The target is a bacterial DUF4411 domain-containing protein: MSYIFDTSAFSQLFRNYYRGRFPTLWGQFDSLVQAGSITATREVAREIEDGPVATLRDWAKGQKPLFPSPAAEEGAFVSKIFAVRHFQQVIEQKKLLKGGKNADPFVIARAAVLEATVVTIEGKPKNGAKIPNICEHFKIDCVSLEGFMEREDWSF

The starting antibody Fv, numbered sequentially along each chain, is: VH: QVQLVQSGAEVKKPGSSVKVSCKASGGTSSSGGTNWVRQAPGQGLEWMGGINPKIDIINYAQKFQGRVTITADKSTSTAYMELSSLRSEDTAVYYCARPDKALPPLSRAMAVWGQGTTVTVSS VL: QSVLTQPPSASGTPGQRVTISCSGSSSNIGEYDVNWYQQLPGTAPKLLIYDDSYRPSGVPDRFSGSKSGTSASLAISGLQSEDEADYYCAAEDSSLSAWVFGGGIKLTVL

Structure prediction before any mutation:
């Protein structure tokens, strides 16, 4: 099972679970990363670099294969997302609020092409354009961080 | 094991169109799409475009934008490439190619190729 | 003019090691994996190396691939007469949103 993490899922994991206190969690996480079961995107790496979580920034620098550039098929899928005007408008506004960066469409596109599961902490508001809304529209599997842990049968 | 079988050779006049088919058989579906690559006599390989019908996307190389149309029929596992306004320099072998399930999921390398379809454009 | 640059030809003798080069840019080889294709005369291309350095099942281990910066290389050790073919490098390109190929290199076995 392959997972595409968005920035929010990485940030929550790194902020809430100190490595020195959760060795089993981090052992399982690191194993999934090494196996290629957890992936992300170049755009997520860019958001991490500008983000406030120092341990995540430092870790991400050592994980270059985790953050590949988008494939041509992924770029084409981003265009499909932007063809839905409601989604385009919300994504562009969010990008402006984030200083010109928004990885959301790229996370979703990579999951579509790879038939992978998106992992995010974003909610799913009614008639919204957050990651879970867009994933539902395109029939892409999408779970919370808690849902990811449940699927991987994590217990600590 | 997936196999790609293409339609037969065609002789066309300048200004007409050709439509080449590519049928996948003998394998399970993979996450990758079907690509079209051509090769003029004595020349190299040239990517024309591709289609992934499972996620409903199509890409075209800029050179062929406006002249090439790539489609697919999911029910028959067949992709099609149509090239219009044919010229003598469109004389080539046209291949379909795609990733194979035996490769890692992240790989998009064209592991499986059709036998090729020779299109000759002459008056 | 091909986006990826290969010399037009190379040669070697049986048993020799030869290296085939492929030169690109930051928008292709610099950020995407390189694949190599072998094309025997009169046949469809065959995937020889995928994702820079991996061999598909059935490809002998005397074929090896590598990448450094924006350049890639295919090495053939223990050269055999059946290795006489055209060899193409390929990668995706972010600026073109497309697959790009080298111009091909004709390997002659003397």
């Amino acid at each position: 099972m392959s997972y595409i993490f968005d920035t929010s899922a990485f940030s929550q994991l790194f902020r809430n679970y100190y490595r020195g206190r959760f060795p089993t969690l981090w052992g399982q996480f690191d194993s999934l990363v090494q196996a290629g079961s957890i992936t992300a995107t170049r755009e997520v790496a860019r958001e991490i670099e500008d983000g406030p979580v120092a341990t995540l920034r430092d870790w991400a620098k050592g994980q270059k294969p985790l953050f590949p550039s988008p494939a041509a098929e992924e770029g084409a899928f981003v265009s499909k997302i932007f063809a839905v005007r409601h989604f385009q408008q919300v994504i562009e506004q969010k990008k402006l609020l984030k200083g010109g960066k928004n990885a959301d469409p790229f996370v979703i596109a990579r999951a579509a092409v790879l038939e992978a599961t998106v992992v995010t902490i974003e909610g799913k508001p009614k008639n919204g354009a957050k990651i879970p809304n867009i994933c539902e529209h395109f029939k892409i599997d999408c779970v919370s961080l808690e849902g990811f842990m449940e699927r991987e049968d994590w217990s600590f | 094991q997936v196999q790609l079988v293409q339609s037969g050779a065609e002789v066309k006049k300048p200004g007409s169109s050709v439509k080449v088919s590519c049928k996948a058989s003998g394998g399970t579906s993979s996450s990758g799409g079907t690509n079209w690559v051509r090769q003029a006599p004595g020349q190299g390989l040239e990517w024309m475009g591709g289609i992934n019908p499972k996620i409903d996307i199509i890409n075209y190389a800029q050179k062929f934008q406006g002249r090439v149309t790539i489609t697919a029929d999911k029910s028959t596992s067949t992709a099609y490439m149509e090239l219009s306004s044919l010229r003598s320099e469109d004389t080539a072998v046209y291949y379909c190619a795609r990733p194979d399930k035996a490769l890692p999921p992240l790989s998009r390398a064209m592991a499986v190729w059709g036998q090729g379809t020779t299109v000759t454009v002459s008056s | 003019q091909s986006v990826l640059t290969q010399p037009p030809s190379a040669s070697g003798t049986p048993g020799q090691r030869v290296t085939i080069s492929c030169s690109g840019s930051s928008s292709n080889i610099g950020e995407y994996d390189v694949n190599w294709y072998q094309q025997l005369p009169g046949t469809a291309p065959k995937l020889l190396i995928y994702d820079d350095s991996y061999r598909p099942s059935g490809v002998p281990d005397r074929f090896s691939g590598s990448k450094s910066g924006t350049s890639a290389s295919l090495a053939i050790s223990g050269l055999q007469s059946e290795d006489e073919a055209d060899y193409y490098c390929a990668a995706e390109d972010s600026s073109l949103s497309a697959w790009v190929f080298g111009g091909g290199i004709k390997l002659t076995v003397l």

All structures and changes in binding here are predicted by computation, not measured.

Heavy N52 hydrogen-bonds to target E73, and heavy L106 rests against target L114. What happens to binding with heavy N52F and L106G?

Prediction: Binding decreases sharply, with no reliable pose, so the start remains the reference. Losing the polar amide, the hydrophobic contact or both could be responsible.

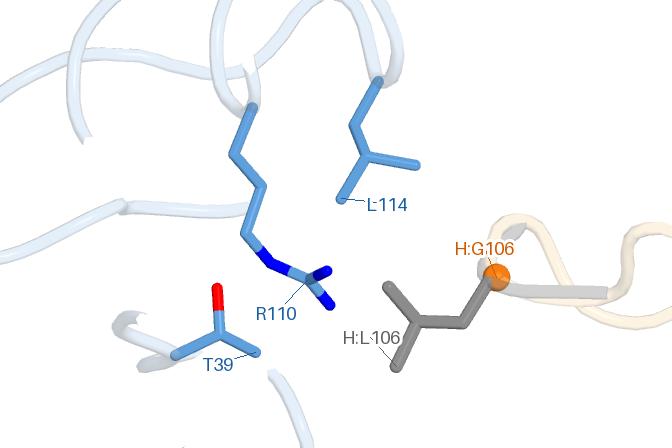
Heavy L106G is overlaid on the reference pose, old side chain gray and new residue orange, with target T39, R110 and L114 blue. These views use one predicted model apiece and draw its polar contacts as dashes; the discussion ignores those that don't recur across predictions.

Heavy I57 contacts target E73, A76, F77 and K80, while heavy P105 grazes target L114. Does the antibody bind better with heavy I57T and P105G?

Prediction: No, worse. Threonine keeps only target A76 and F77, and glycine makes no stable contact. Other contacts shift, and light E31 loses its salt bridge to target R42. The smaller, more polar threonine may cover this helix less well.

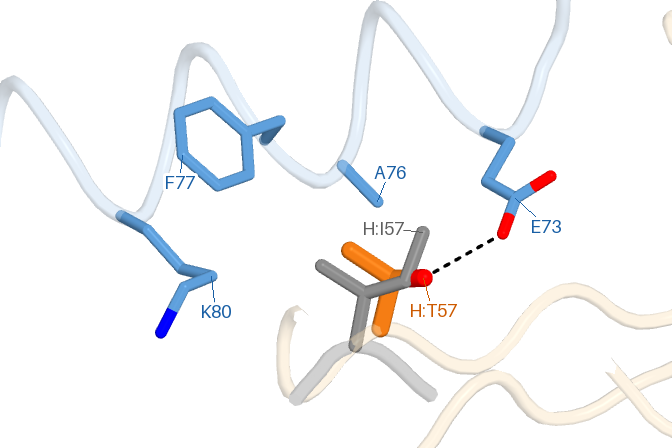
Heavy I57T is shown with target E73, A76, F77 and K80.

Heavy K54 forms a salt bridge with target E115, and heavy R108 brushes target E73 and L114. Do heavy K54N and R108W loosen the antibody's hold?

Prediction: Yes, the hold is greatly reduced, and no convincing pose emerges. Removing positive charges near the target's glutamates is a plausible cause.

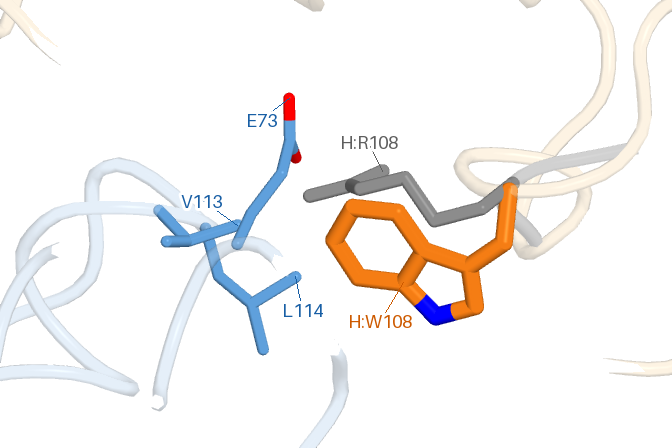
Heavy R108W is overlaid on the reference pose beside target E73, V113 and L114.

Light Y32 lies against target S69 and P70, hydrogen-bonding to the latter's backbone. What is the net effect of light Y32L plus heavy K54Y, which replaces the lysine paired with target E115?

Prediction: A large net loss in binding. The pose is uncertain, but neither new side chain could reproduce its predecessor's hydrogen bond or salt bridge.

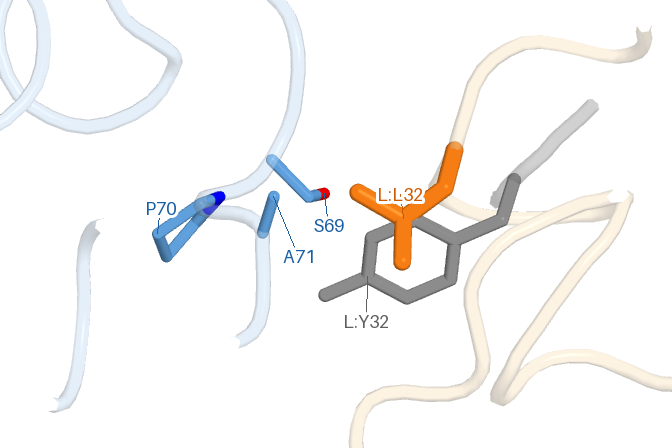
Light Y32L is shown with target S69, P70 and A71.

Heavy D56 forms a salt bridge with target K80, while heavy P105 only skims target L114. What happens with heavy D56Y and P105Y?

Prediction: Binding decreases steeply, without a dependable pose. Either the lost charge pair or the added bulk might explain it.

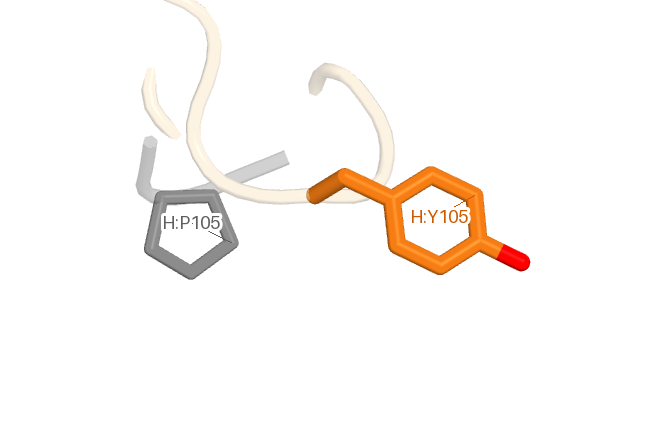
Heavy P105Y is overlaid on the reference pose, with no target residue close enough to draw.

Heavy P99 has no stable target contact, and heavy L106 meets target L114. Is binding better with heavy P99R and L106Y, both in CDR-H3?

Prediction: Yes, better, and this candidate becomes the reference. The tyrosine lies against target loop residue G36, while the arginine finds no lasting partner. A flat ring may suit the exposed backbone at a glycine, though neither edit can be credited alone.

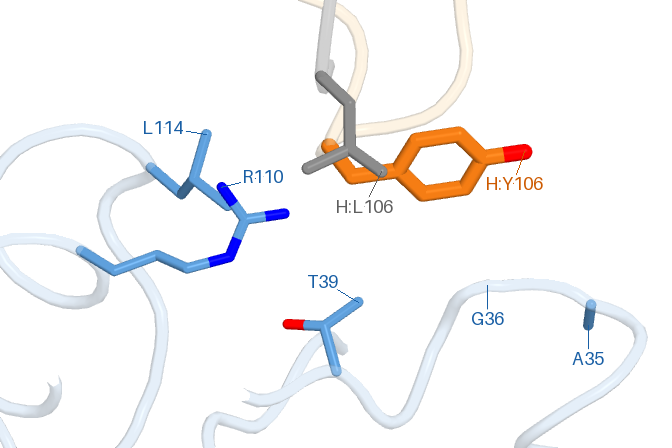
Heavy L106Y is shown with target A35, G36, T39, R110 and L114.

Heavy N59 grazes target A72, E73 and A76, while light Y32 contacts target S69 and bonds to P70's backbone. Do heavy N59L and light Y32S weaken the hold?

Prediction: No, the hold is about the same, and the reference stays. Leucine settles against target A72 and E73, while serine hardly reaches target S69. A gain and a loss may cancel.

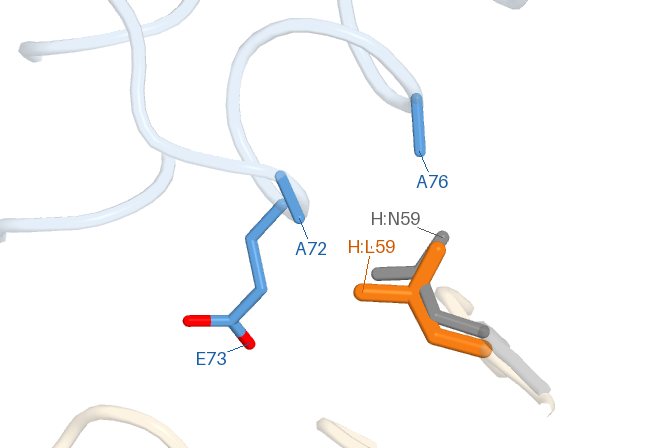
Heavy N59L is shown with target A72, E73 and A76.

Heavy Y106 contacts target G36, while light E92 meets target A71 and hydrogen-bonds to A72's backbone. What is the net effect of heavy Y106L and light E92L?

Prediction: A net loss in binding. Heavy L106 contacts target T39 and L114, while light L92 keeps target A71 but cannot make the hydrogen bond. Heavy I55 and I57 also lose contacts with target K80. Either edit could be responsible.

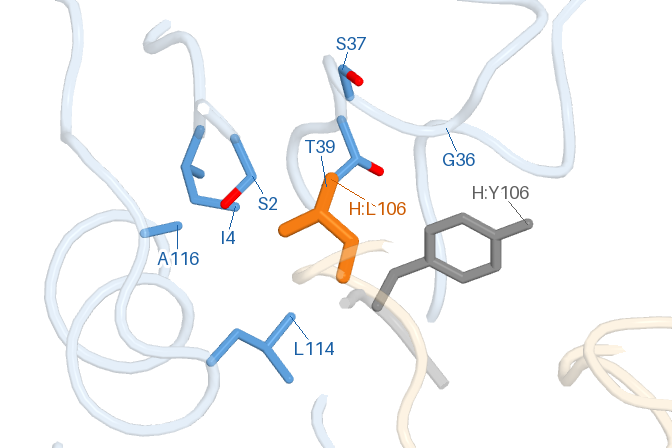
Heavy Y106L is shown with target residues including G36, T39 and L114.

Heavy S31 brushes target E115, the salt-bridge partner of heavy K54. What happens with heavy S31N and K54T?

Prediction: Binding decreases. Asparagine rests against target E115, threonine scarcely reaches it, and heavy I55 loses its backbone hydrogen bond to target K80. Neutral contact seems a poor substitute for a charge pair.

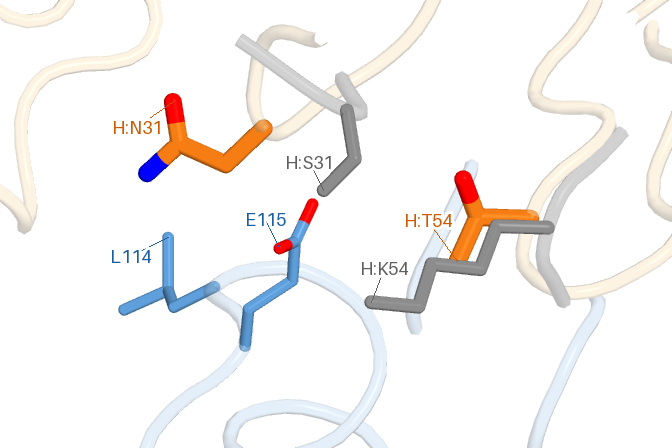
Heavy S31N and K54T are shown with target L114 and E115.

Heavy I55 contacts target F77, A112 and V113, and its backbone bonds to K80. Heavy R108 now meets target A71 and forms a salt bridge with E73. Is binding better with heavy I55W and R108Y?

Prediction: Yes, better, and both edits join the reference. Tryptophan keeps target F77, K80 and A112, trades V113 for F138 and I140, and hydrogen-bonds to A112's backbone. Tyrosine covers target A71, V113 and L114 and hydrogen-bonds to E74. Both rings combine hydrophobic surface with a hydrogen-bond donor, which probably suits this patch.

Elsewhere, heavy R99 pairs with target E73, heavy K101 replaces heavy K54 as partner to target E115, and heavy Y106 reaches target L114.

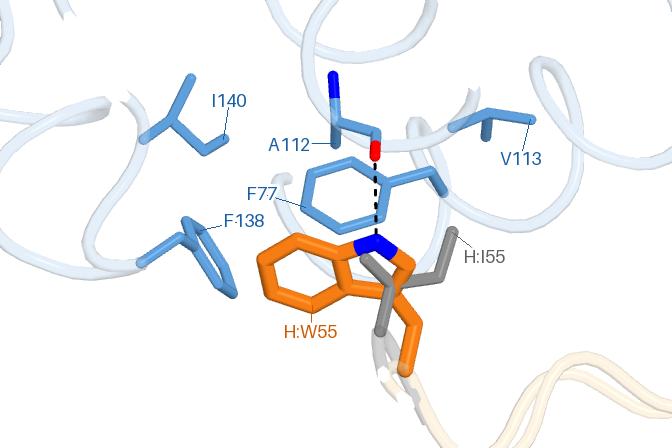
Heavy I55W is shown with target F77, A112, V113, F138 and I140.

Heavy R99 pairs with target E73, while light E31 pairs with target R42 and hydrogen-bonds to S69. Do heavy R99H and light E31T reduce the hold?

Prediction: Yes, the hold is reduced. Histidine has no stable contact, and threonine merely grazes target S69. These shorter, largely uncharged side chains lose both salt bridges, the likely cause.

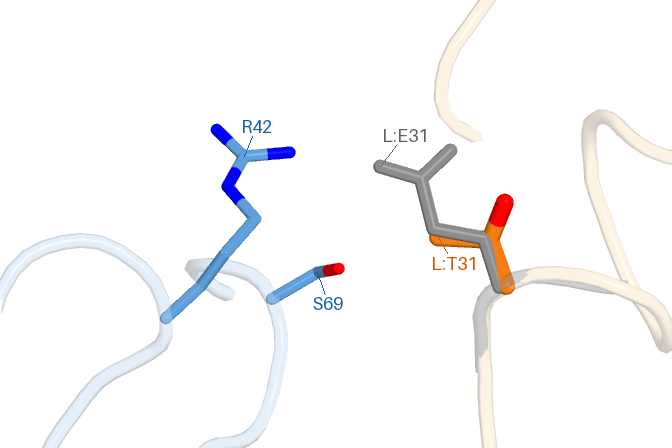
Light E31T is shown with target R42 and S69.

Heavy W55 spans target F77, A112, F138 and I140, and light E92 engages target A71 and A72. What is the net effect of heavy W55Y and light E92D?

Prediction: A large net loss in binding. Tyrosine gives up target F138, I140 and the bond to A112. Aspartate keeps the charge but appears too short to bond to target A72.

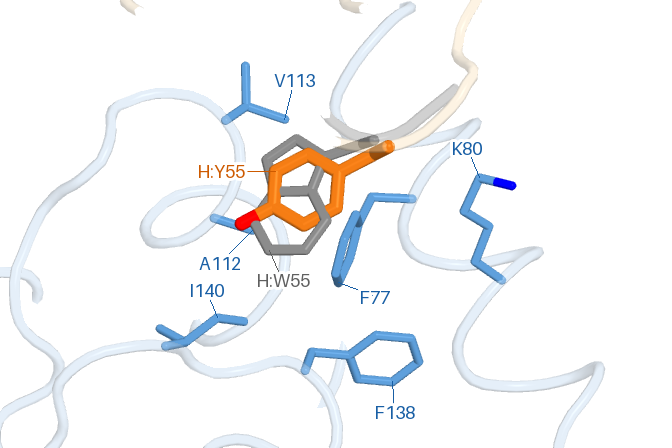
Heavy W55Y is shown with target F77, K80, A112, V113, F138 and I140.

Heavy W55 occupies that hydrophobic patch, while heavy Y108 engages target A71, E74, V113 and L114. What happens with heavy W55I and Y108N?

Prediction: Binding decreases greatly, although heavy K54 regains its salt bridge. Isoleucine contacts target F77, A112 and V113 without hydrogen bonds, and asparagine only brushes the surface. Losing both rings probably leaves much less hydrophobic area buried.

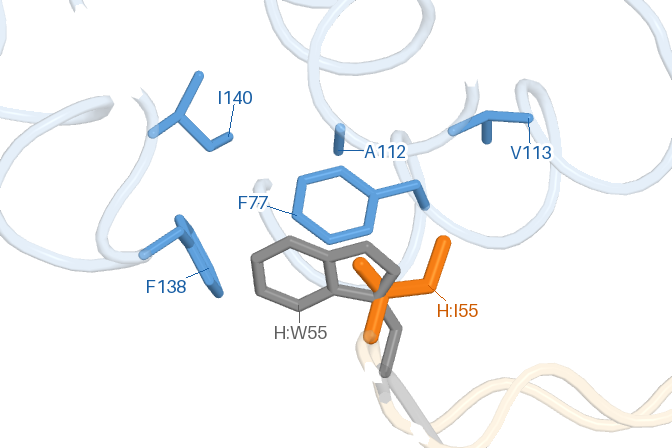
Heavy W55I is shown with target F77, A112, V113, F138 and I140.

Heavy P105 now skims target A35 and G36, while heavy W55 reaches target F138 and I140. Is binding better with heavy W55T and P105I?

Prediction: No, worse. Threonine retains target F77, K80 and A112 but lacks tryptophan's reach, and heavy K101 loses its salt bridge. Isoleucine's contacts with target S2 and G36 apparently cannot compensate.

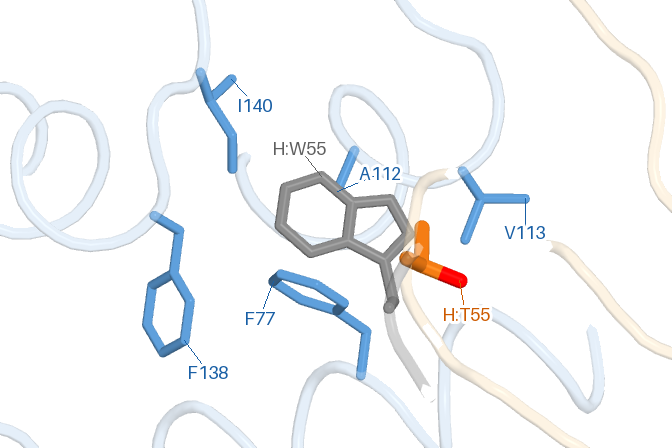
Heavy W55T is shown with target F77, A112, V113, F138 and I140.

Heavy K54 now only grazes target E115, while heavy W55 sits against target F77, A112, F138 and I140. Do heavy K54V and W55Y loosen the hold?

Prediction: Yes, severely, and no trustworthy pose remains. Since the lysine makes so little contact, losing tryptophan is the likelier cause, though this pair cannot establish that.

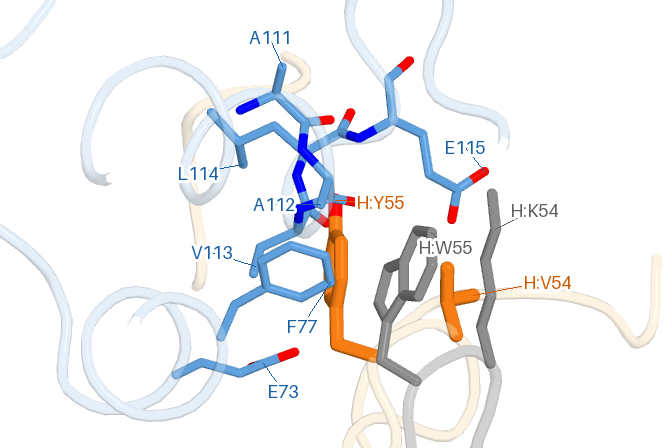
Heavy K54V and W55Y are overlaid on the reference pose, with target residues including F77, A112 and E115.

Heavy P105 brushes target A35 and G36, while light E92 contacts target A71 and bonds to A72's backbone. What is the net effect of heavy P105Y and light E92L?

Prediction: Essentially no net effect, so the reference stays. Tyrosine lies against target A35 and G36, perhaps offsetting the leucine, which loses the hydrogen bond and hardly meets target A71.

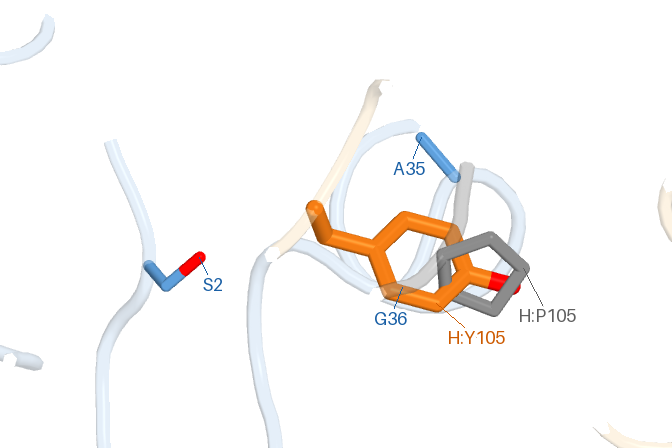
Heavy P105Y is shown with target S2, A35 and G36.

The best candidate overall carries heavy I55W, P99R, L106Y and R108Y and is predicted to bind far better than the start: VH: QVQLVQSGAEVKKPGSSVKVSCKASGGTSSSGGTNWVRQAPGQGLEWMGGINPKWDIINYAQKFQGRVTITADKSTSTAYMELSSLRSEDTAVYYCARRDKALPPYSYAMAVWGQGTTVTVSS VL: QSVLTQPPSASGTPGQRVTISCSGSSSNIGEYDVNWYQQLPGTAPKLLIYDDSYRPSGVPDRFSGSKSGTSASLAISGLQSEDEADYYCAAEDSSLSAWVFGGGIKLTVL

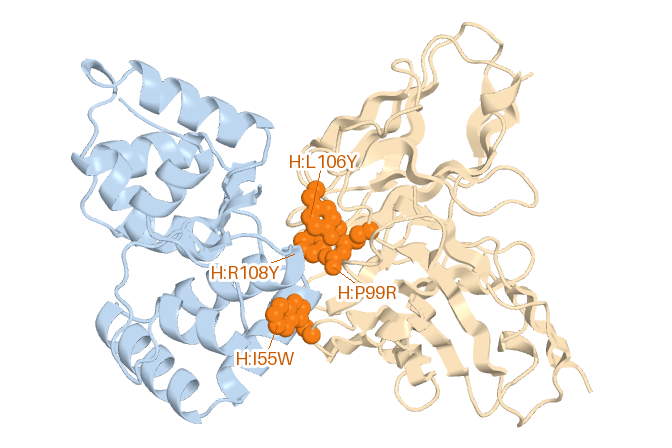
The final complex shows the target pale blue, the antibody pale orange and the changed side chains as orange spheres.

Against this target, the predictions favor aromatic side chains that also donate hydrogen bonds: heavy W55 against target F77, A112, F138 and I140, and heavy Y108 against target A71, E74, V113 and L114. Heavy I57 extends the hydrophobic cover over target A76 and F77, as heavy Y106 does over target L114.

Around that core, they favor long, complementary charged side chains: heavy R99 for target E73, heavy K101 for target E115 and light E31 for target R42. Hydrogen bonds run from heavy N52 to target E73, and from light Y32 and E92 to the target backbone at P70 and A72.

The predictions argue against shrinking heavy W55, I57 or Y108, or leaving those target charges unpaired. Replacing light Y32 or E92 breaks even only alongside new packing elsewhere. Because every candidate changes two residues, each single-position preference remains an inference.